# Fitting a nanobody to a plant RNase H domain

The surface that this nanobody covers lies on an RNase H type-1 domain-containing protein from Triticinae. It takes in parts of two helices, a strand and the neighboring loops, where nonpolar side chains sit among lysines, an arginine and exposed backbone groups.

Target sequence: MVNVDAAVFSQSQRMGIGIVIRNHLGVVLAAKRRYVNQEVNPELAEAMAMRCALEFAEEAGFQSIVVASDCETLVTKVKNVAMDRSQIGAITFDIKRGASKFVSCLFTNINRSCNEAAHVLARSSEHDCGSCWFNVVPDVIRTIICNEQSLIE

Starting nanobody sequence: EVQLVESGGGLVQPGGSLTLSCAASGSISSFNFVAWYRQAPGKKRELVAGIISGKGPDYMDSVKGRFTISRDNAKNSVYLQMNSLRAEDTAVYYCTAAMDVVVNREDDKYWGQGTLVTVSS

Predicted structure:
């Protein structure tokens, strides 16, 4: 599962992206944090984060993924067959093109309480510029990941 | 419940050409996404070419200018014209079709069984 979230830092006119990739046992396979020197509205920030998540999952070599977002309106727009010519429509089309590179790429809406790891990782980018993790848990989300893994058992 | 059957694979020399065909058991006119993927031995399956309705065809960088994807809704078929074939194009080629590139369930995306293309001197 690819959990994705964005954080908007209005005071510094910037945003952060958090991506956590886990297997069905809740084991972290990869994670990415990115600080972006650009402020956009929250829905557009979530769309930029989702595009980044697909690029990261492809680069990390995953073939079949489920992308989980707590932004219901974005998930609905990504699943919409109709063309959207707005600014967010250009990004949702990039997401659809990115999804085509996978053998399987499904999108699901999740509760914000189920997306805490991605949210905390995104927010932590304000003080610590981008990083990638492979087969290791970023320290900032370690407790969240441990707690969520114990609930699977 | 559409079944896809690929054909046209075989052995070809470098620089040669092949046309792959994908026949659907039912109408594909309502499908907004058709594509060809390939998988070489020991490698991951990758998108070769795709058509998203309302957009032009899209190709992976290594096949641009050599391969052409097309669809014929009247014949319920998808084609891949492969020209200037190289050894690196050796793979099993899979046809796929779906109502949209983004599906709600994995079984909403249909796959063929694959056709082998071997490029060897």
């Amino acid at each position: 599962m690819v959990n994705v979230d964005a954080a908007v830092f209005s005071q510094s006119q910037r945003m952060g992206i958090g991506i956590v990739i886990r297997n069905h046992l809740g084991v972290v396979l990869a994670a990415k944090r990115r600080y972006v020197n650009q402020e956009v509205n929250p829905e557009l920030a979530e769309a930029m984060a989702m595009r980044c998540a697909l690029e990261f999952a492809e680069e990390a070599g995953f073939q079949s993924i489920v992308v989980a977002s707590d932004c219901e309106t974005l998930v609905t727009k990504v699943k919409n067959v109709a063309m959207d010519r707005s600014q967010i429509g250009a990004i949702t089309f990039d997401i659809k093109r990115g999804a085509s590179k996978f053998v399987s790429c499904l999108f699901t809406n999740i509760n914000r309480s189920c997306n805490e790891a991605a949210h905390v990782l995104a927010r932590s980018s304000e003080h610590d510029c981008g990083s990638c993790w492979f087969n290791v848990v970023p320290d900032v989300i370690r407790t969240i990941i441990c707690n969520e893994q114990s609930l699977i058992e | 419940e559409v079944q896809l059957v690929e054909s046209g694979g075989g052995l070809v020399q470098p620089g040669g050409s092949l046309t792959l065909s994908c026949a659907a058991s039912g109408s594909i006119s309502s499908f907004n996404f058709v594509a060809w993927y390939r998988q070489a031995p020991g490698k991951k399956r990758e998108l070769v070419a795709g058509i998203i309705s309302g957009k032009g065809p899209d190709y992976m960088d290594s096949v641009k200018g050599r391969f052409t994807i097309s669809r014929d809704n009247a014949k319920n078929s998808v084609y891949l014209q492969m020209n200037s074939l190289r050894a690196e194009d050796t793979a099993v080629y899979y046809c796929t079709a779906a109502m949209d590139v983004v599906v709600n369930r994995e079984d909403d995306k249909y796959w063929g069984q694959g056709t082998l293309v071997t490029v060897s001197s």

Residues are numbered sequentially along each chain, without an antibody numbering scheme. All structures are computed, and each change in binding reflects how a prediction model rates the interface, with nothing measured. Every variant is built on and compared with the reference, the best design up to that point.

## CDR3 and CDR1

The first variant carries Glu106Pro in CDR3 and is predicted to bind better. The glutamate hydrogen-bonds to target Ser104 and rests against both it and Leu106. Proline keeps only the Leu106 contact. Elsewhere, binder Lys109 gains a hydrogen bond to the backbone of target Phe102, while binder Asn32 eases off target Val81. Proline may restrain the loop in a useful shape. This variant becomes the reference.

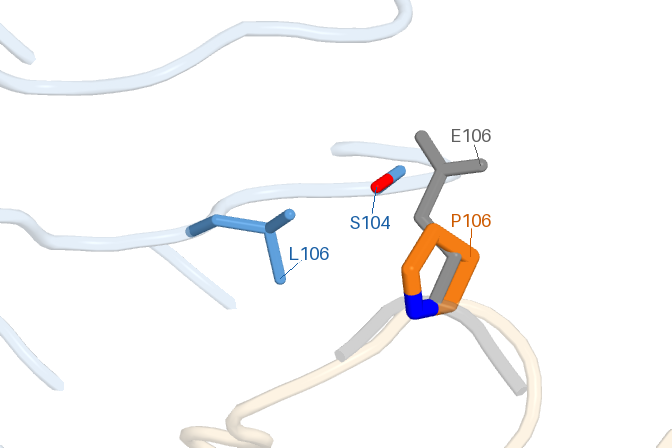
Glu106Pro beside target Ser104 and Leu106, with the old side chain in gray, the new one in orange and target residues in blue. These views use one predicted model apiece and draw its polar contacts as dashes; the text goes by what most predictions agree on, which may be fewer bonds.

Val102Glu, also in CDR3, is predicted to weaken binding greatly. The valine nestles among target Val78, Lys79, Lys96 and Phe107, whereas the variant has no reliable placement on the target. The lysines might seem to invite an acid, but their long hydrocarbon stems probably help line a nonpolar pocket, where a charge is costly to bury.

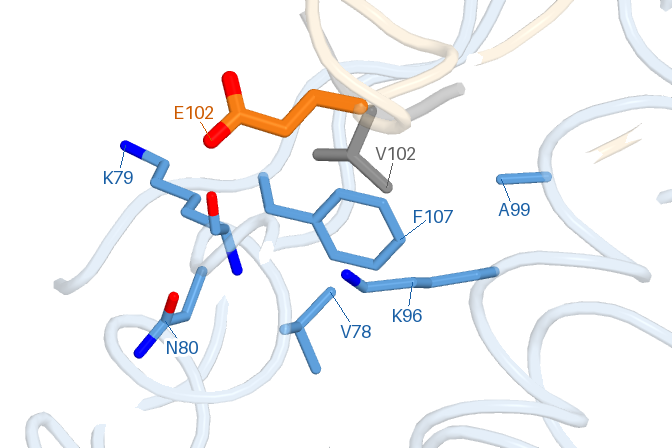
Val102Glu overlaid on the reference pose, with target Val78, Lys79, Lys96 and Phe107.

With Ser30Asn in CDR1, predicted binding is essentially unchanged. Neither side chain makes a lasting contact with the target, so exchanging one small polar group for another plausibly matters little. The reference keeps its serine.

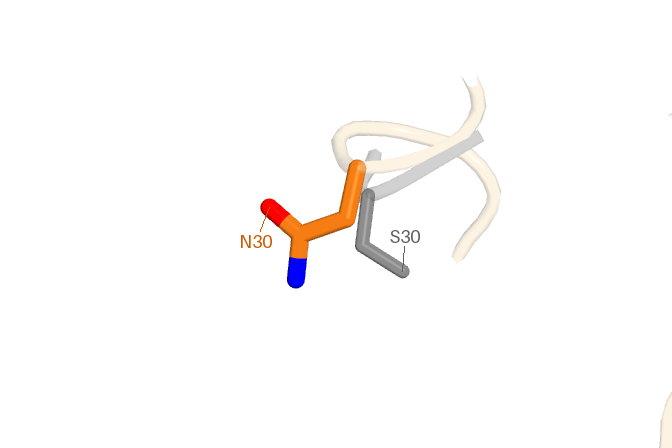
Ser30Asn, with no target residue near enough to draw.

Asn104Gly in CDR3 is strongly disfavored by the calculation. The asparagine only grazes target Lys79 and Leu106, yet with glycine the arrangement of the complex becomes uncertain. Such light contacts do not explain the loss; glycine may leave the loop too flexible.

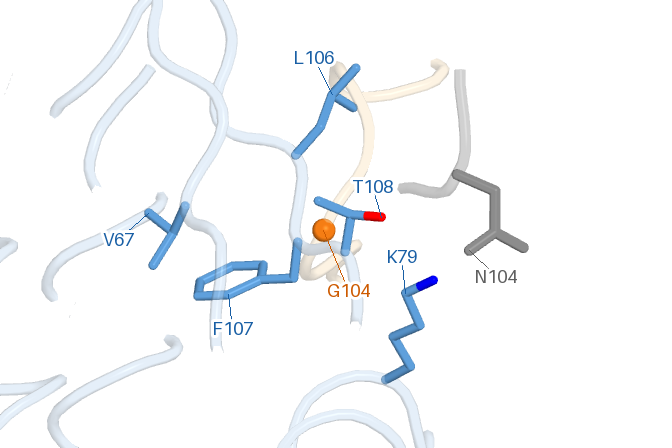
Asn104Gly overlaid on the reference pose, near target Lys79, Leu106 and Phe107.

## CDR2 and the flank of CDR3

For Ile52Val in CDR2, the predicted effect is strongly negative. Isoleucine lies against target Phe93, and the valine variant finds no dependable binding position. Valine is just one carbon smaller, which suggests that reach matters here as well as nonpolar character.

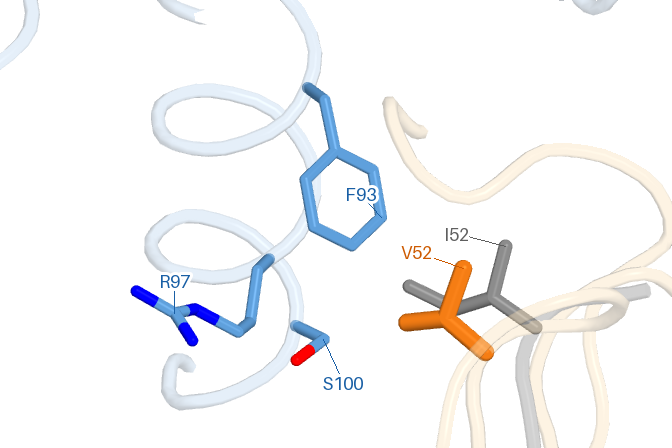
Ile52Val with target Phe93, Arg97 and Ser100.

Gly56Pro/Asp107Glu pairs a CDR2 edit with one in CDR3, and predicted binding is improved. Neither position holds a steady target contact before or after, and binder Asp58 loses its salt bridge to target Arg97, so the contacts leave the gain unexplained. An effect on loop shape is possible, though neither edit can be credited alone. Both pass into the reference.

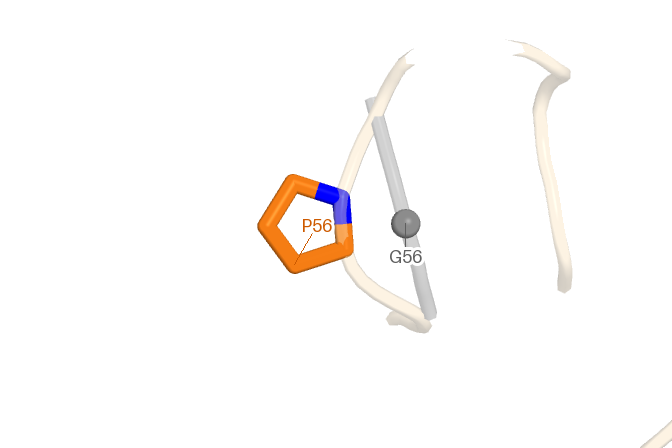
Gly56Pro, with no target residue within drawing range.

The Ile52Arg/Asn104Ile variant is predicted to bind far worse. It puts a long, charged side chain where isoleucine meets target Phe93, and a branched nonpolar one where asparagine skims target Lys79 and Leu106. No well-defined complex results. Both positions have already proved sensitive, so either edit or both could be responsible.

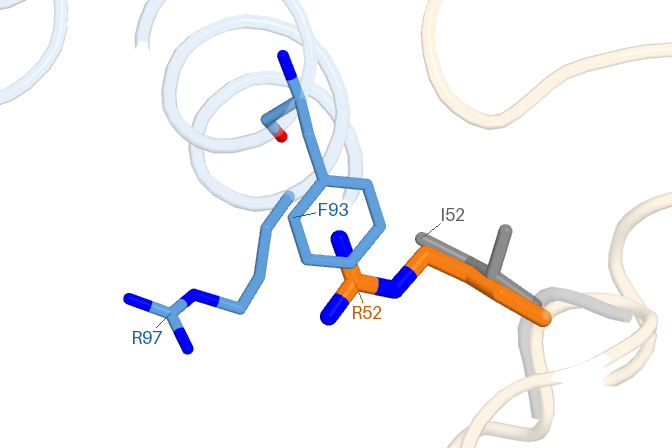
Ile52Arg overlaid on the reference pose, beside target Phe93 and Arg97.

## The loops facing the target helices

Asn32Pro in CDR1 sharply reduces predicted binding. In the reference the asparagine merely brushes target Val81, and the variant cannot be placed with confidence. That contact seems too slight to be the cause. Proline restricts the backbone and removes its amide hydrogen, which may distort CDR1.

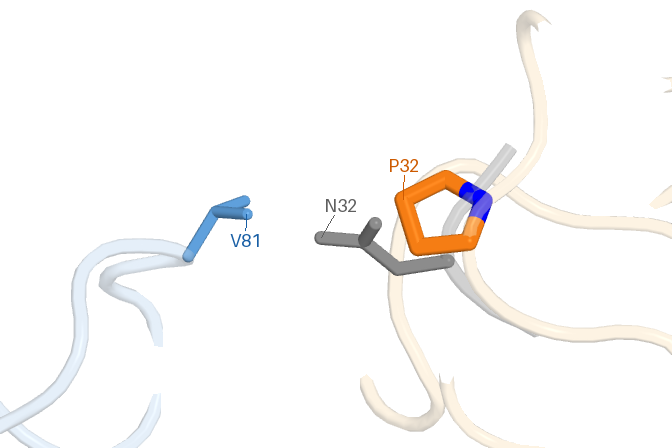
Asn32Pro next to target Val81.

The calculation heavily disfavors Val102Asp. Valine's fit among target Val78, Lys79, Lys96 and Phe107 gives way to an unsettled complex. Acids of two lengths now fare alike, supporting the inference that this pocket is poorly suited to a negative charge.

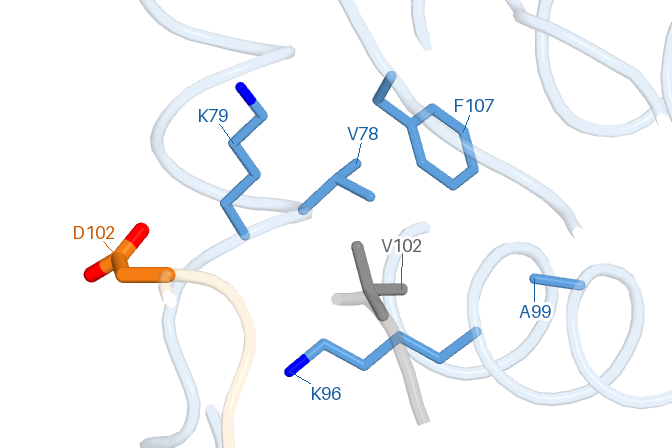
Val102Asp overlaid on the reference pose, among target Val78, Lys79, Lys96 and Phe107.

Phe33Leu in CDR1 is predicted to weaken binding severely. The phenylalanine lies against target Ser100, while leucine yields no trustworthy binding geometry. Since leucine is also nonpolar, the size or flat shape of the ring probably matters, either against the target or in supporting the binder's own loops.

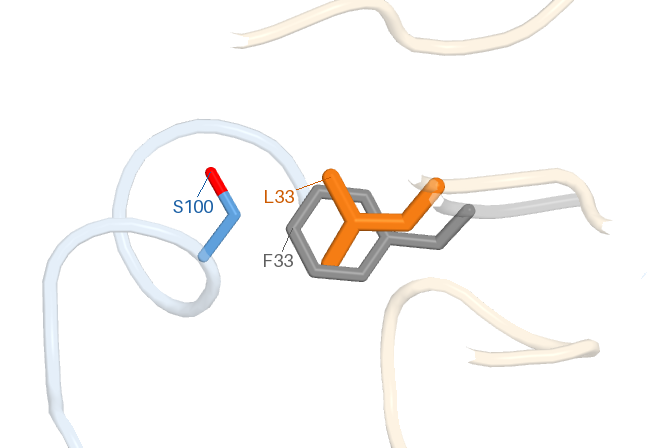
Phe33Leu beside target Ser100.

Asp100Asn in CDR3 has a positive predicted effect. Aspartate touches target Val81 and forms a salt bridge with target Lys96. Asparagine keeps the Val81 contact and trades the bridge for a hydrogen bond to the backbone of target Lys79. Binder Asn32 and Lys55 also settle against target Val81 and Met83, respectively. Unlike a carboxylate, an amide can donate a hydrogen bond to a backbone carbonyl, which may explain the gain. The edit joins the reference.

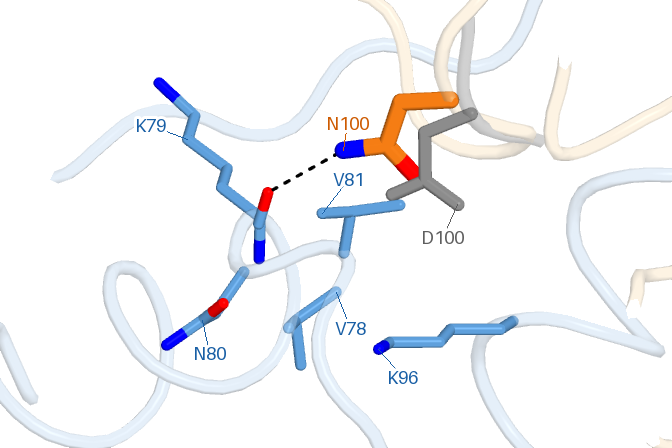
Asp100Asn with target Val78, Lys79, Asn80, Val81 and Lys96.

## The base and center of CDR3

With Lys109Asp, predicted binding is greatly reduced. The lysine hydrogen-bonds to the backbone of target Phe102 and Val103, and the variant's position on the target is left in doubt. Aspartate is shorter and cannot donate such bonds, and its charge would probably sit poorly near backbone oxygens.

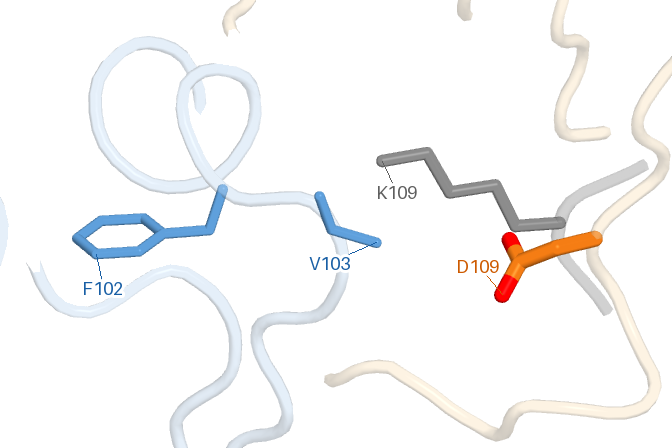
Lys109Asp overlaid on the reference pose, with target Phe102 and Val103.

The Val101Pro variant is predicted to bind much worse. Valine leans on target Lys96 and Ser100, whereas proline reaches only Lys96. The lost contact may contribute, as may a backbone constraint between binder Asn100 and Val102, both of which engage the target.

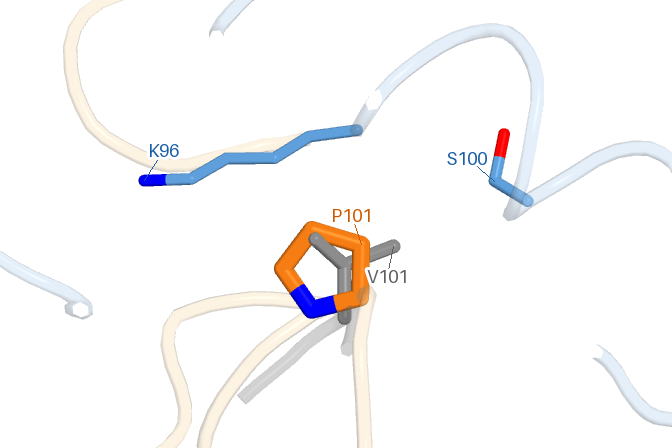
Val101Pro beside target Lys96 and Ser100.

Asn100Gln is disfavored by the calculation. Glutamine still touches target Val81 but lacks the hydrogen bond to the target's Lys79 backbone, and binder Asn32 loses its own contact with Val81. The extra methylene group seems to carry the amide out of position. Together with the aspartate result, this suggests that both length and bonding chemistry count, and asparagine stays.

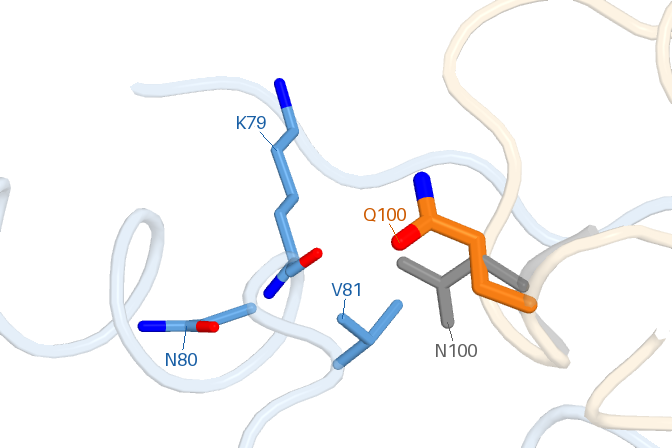
Asn100Gln with target Lys79, Asn80 and Val81.

The predicted effect of Val102Pro/Asn104Gln is negative. Proline retains valine's contacts with target Val78 and Phe107 but gives up Lys79 and Lys96. Glutamine grazes target Leu106, without asparagine's light touch on Lys79. Binder Val101 also parts from target Lys96, although binder Tyr37 gains a hydrogen bond to the backbone of target Phe102. A compact nonpolar ring may partly satisfy the pocket, but the effects of the two edits cannot be separated. Neither is kept.

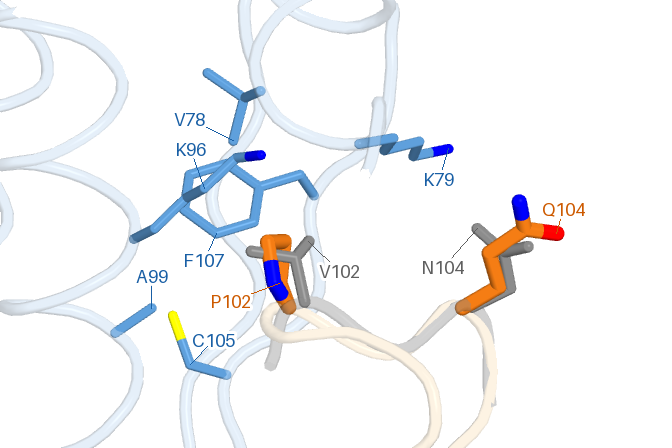
Val102Pro/Asn104Gln among target Val78, Lys79, Lys96 and Phe107.

Val102Trp is predicted to weaken binding by a wide margin. Valine fits between target Val78, Lys79, Lys96 and Phe107, but with tryptophan no convincing complex emerges. The bulky double ring probably exceeds the space available, so being hydrophobic appears insufficient here.

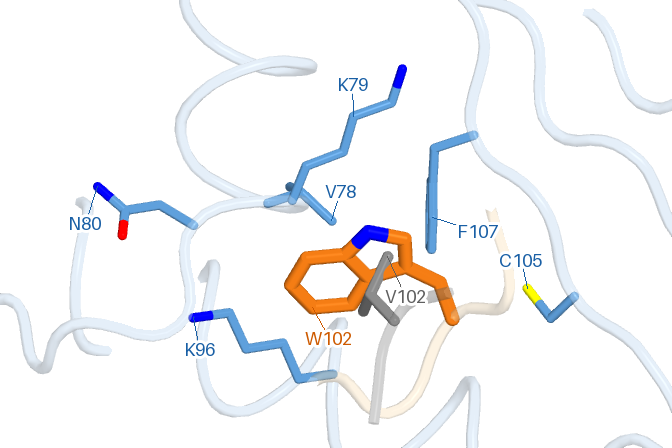
Val102Trp with target Val78, Lys79, Lys96 and Phe107.

## The flank of CDR3 and CDR1

Asn104Gly, now made on the updated reference, has a strongly negative predicted effect. Asparagine lightly touches target Lys79 and Leu106, and glycine keeps only a faint contact with Leu106. Again the contacts say little, but the same outcome in two backgrounds suggests that asparagine helps maintain the shape of CDR3.

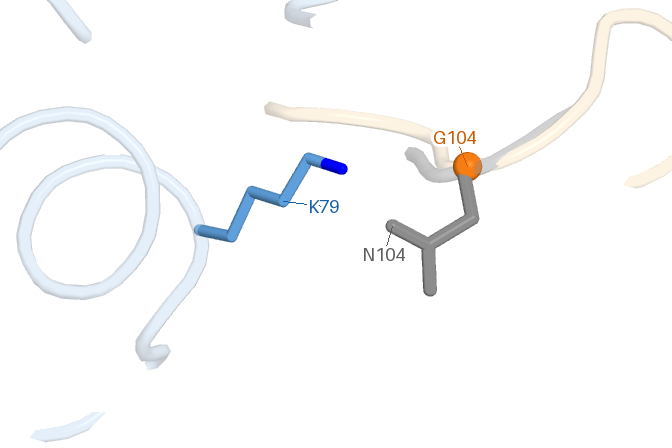
Asn104Gly near target Lys79.

With Phe33Thr, the nanobody is predicted to bind far worse. The ring that meets target Ser100 is replaced by a small polar side chain, and the binding orientation is no longer clear. As with leucine, the likely reason is the loss of a broad aromatic surface.

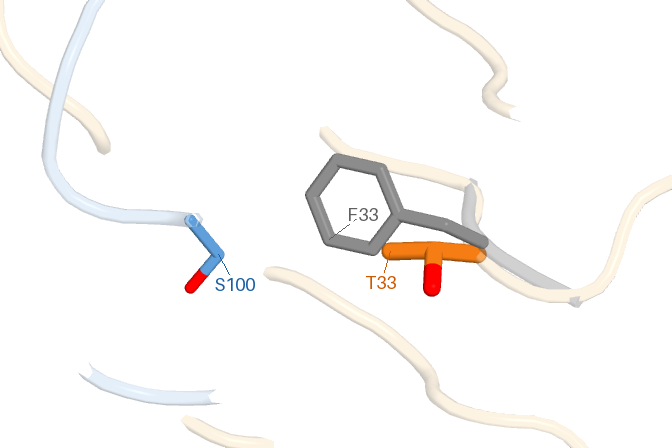
Phe33Thr overlaid on the reference pose, beside target Ser100.

## The whole interface

The best design of the series carries Gly56Pro/Asp100Asn/Glu106Pro/Asp107Glu. It is predicted to bind far better than the starting nanobody, and its interface is modelled with confidence.

Final sequence: EVQLVESGGGLVQPGGSLTLSCAASGSISSFNFVAWYRQAPGKKRELVAGIISGKPPDYMDSVKGRFTISRDNAKNSVYLQMNSLRAEDTAVYYCTAAMNVVVNRPEDKYWGQGTLVTVSS

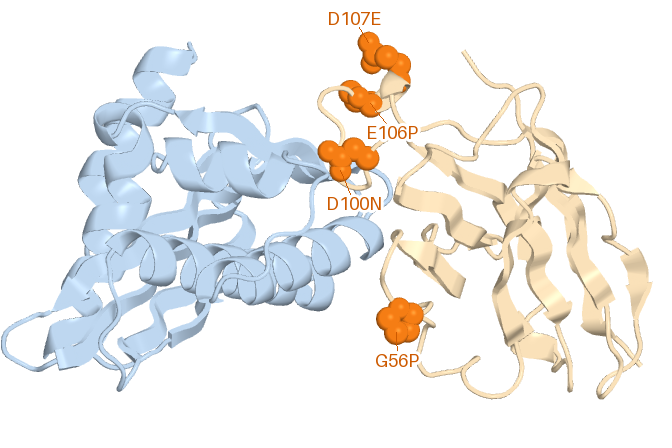
The final complex, with the target in pale blue, the binder in pale orange and side chains that differ from the start as orange spheres.

The predictions favor a binder whose CDR3 fits closely against the target helices. Binder position 102 is best served by a compact nonpolar side chain, valine, among target Val78, Lys79, Lys96 and Phe107, with another valine at 101. Target backbone offers the polar anchors for this loop: a short amide at binder position 100 reaches Lys79, and a lysine at 109 reaches Phe102 and Val103. In the other loops, the calculation prefers phenylalanine at 33 against target Ser100 and isoleucine at 52 against target Phe93 and Arg97. Binder Lys55 and Asp58 and framework residues Tyr37, Lys44, Arg45, Leu47 and Trp111 extend the modelled interface, although no variant tests them.

The predictions argue against acids or great bulk at binder position 102, an acid at 109, a longer amide at 100, smaller side chains at 33 and 52, and glycine at 104. Proline depends on its setting: it is favored at 106 against target Leu106, and at 56 in company with Asp107Glu, but strongly disfavored at 32 and 101.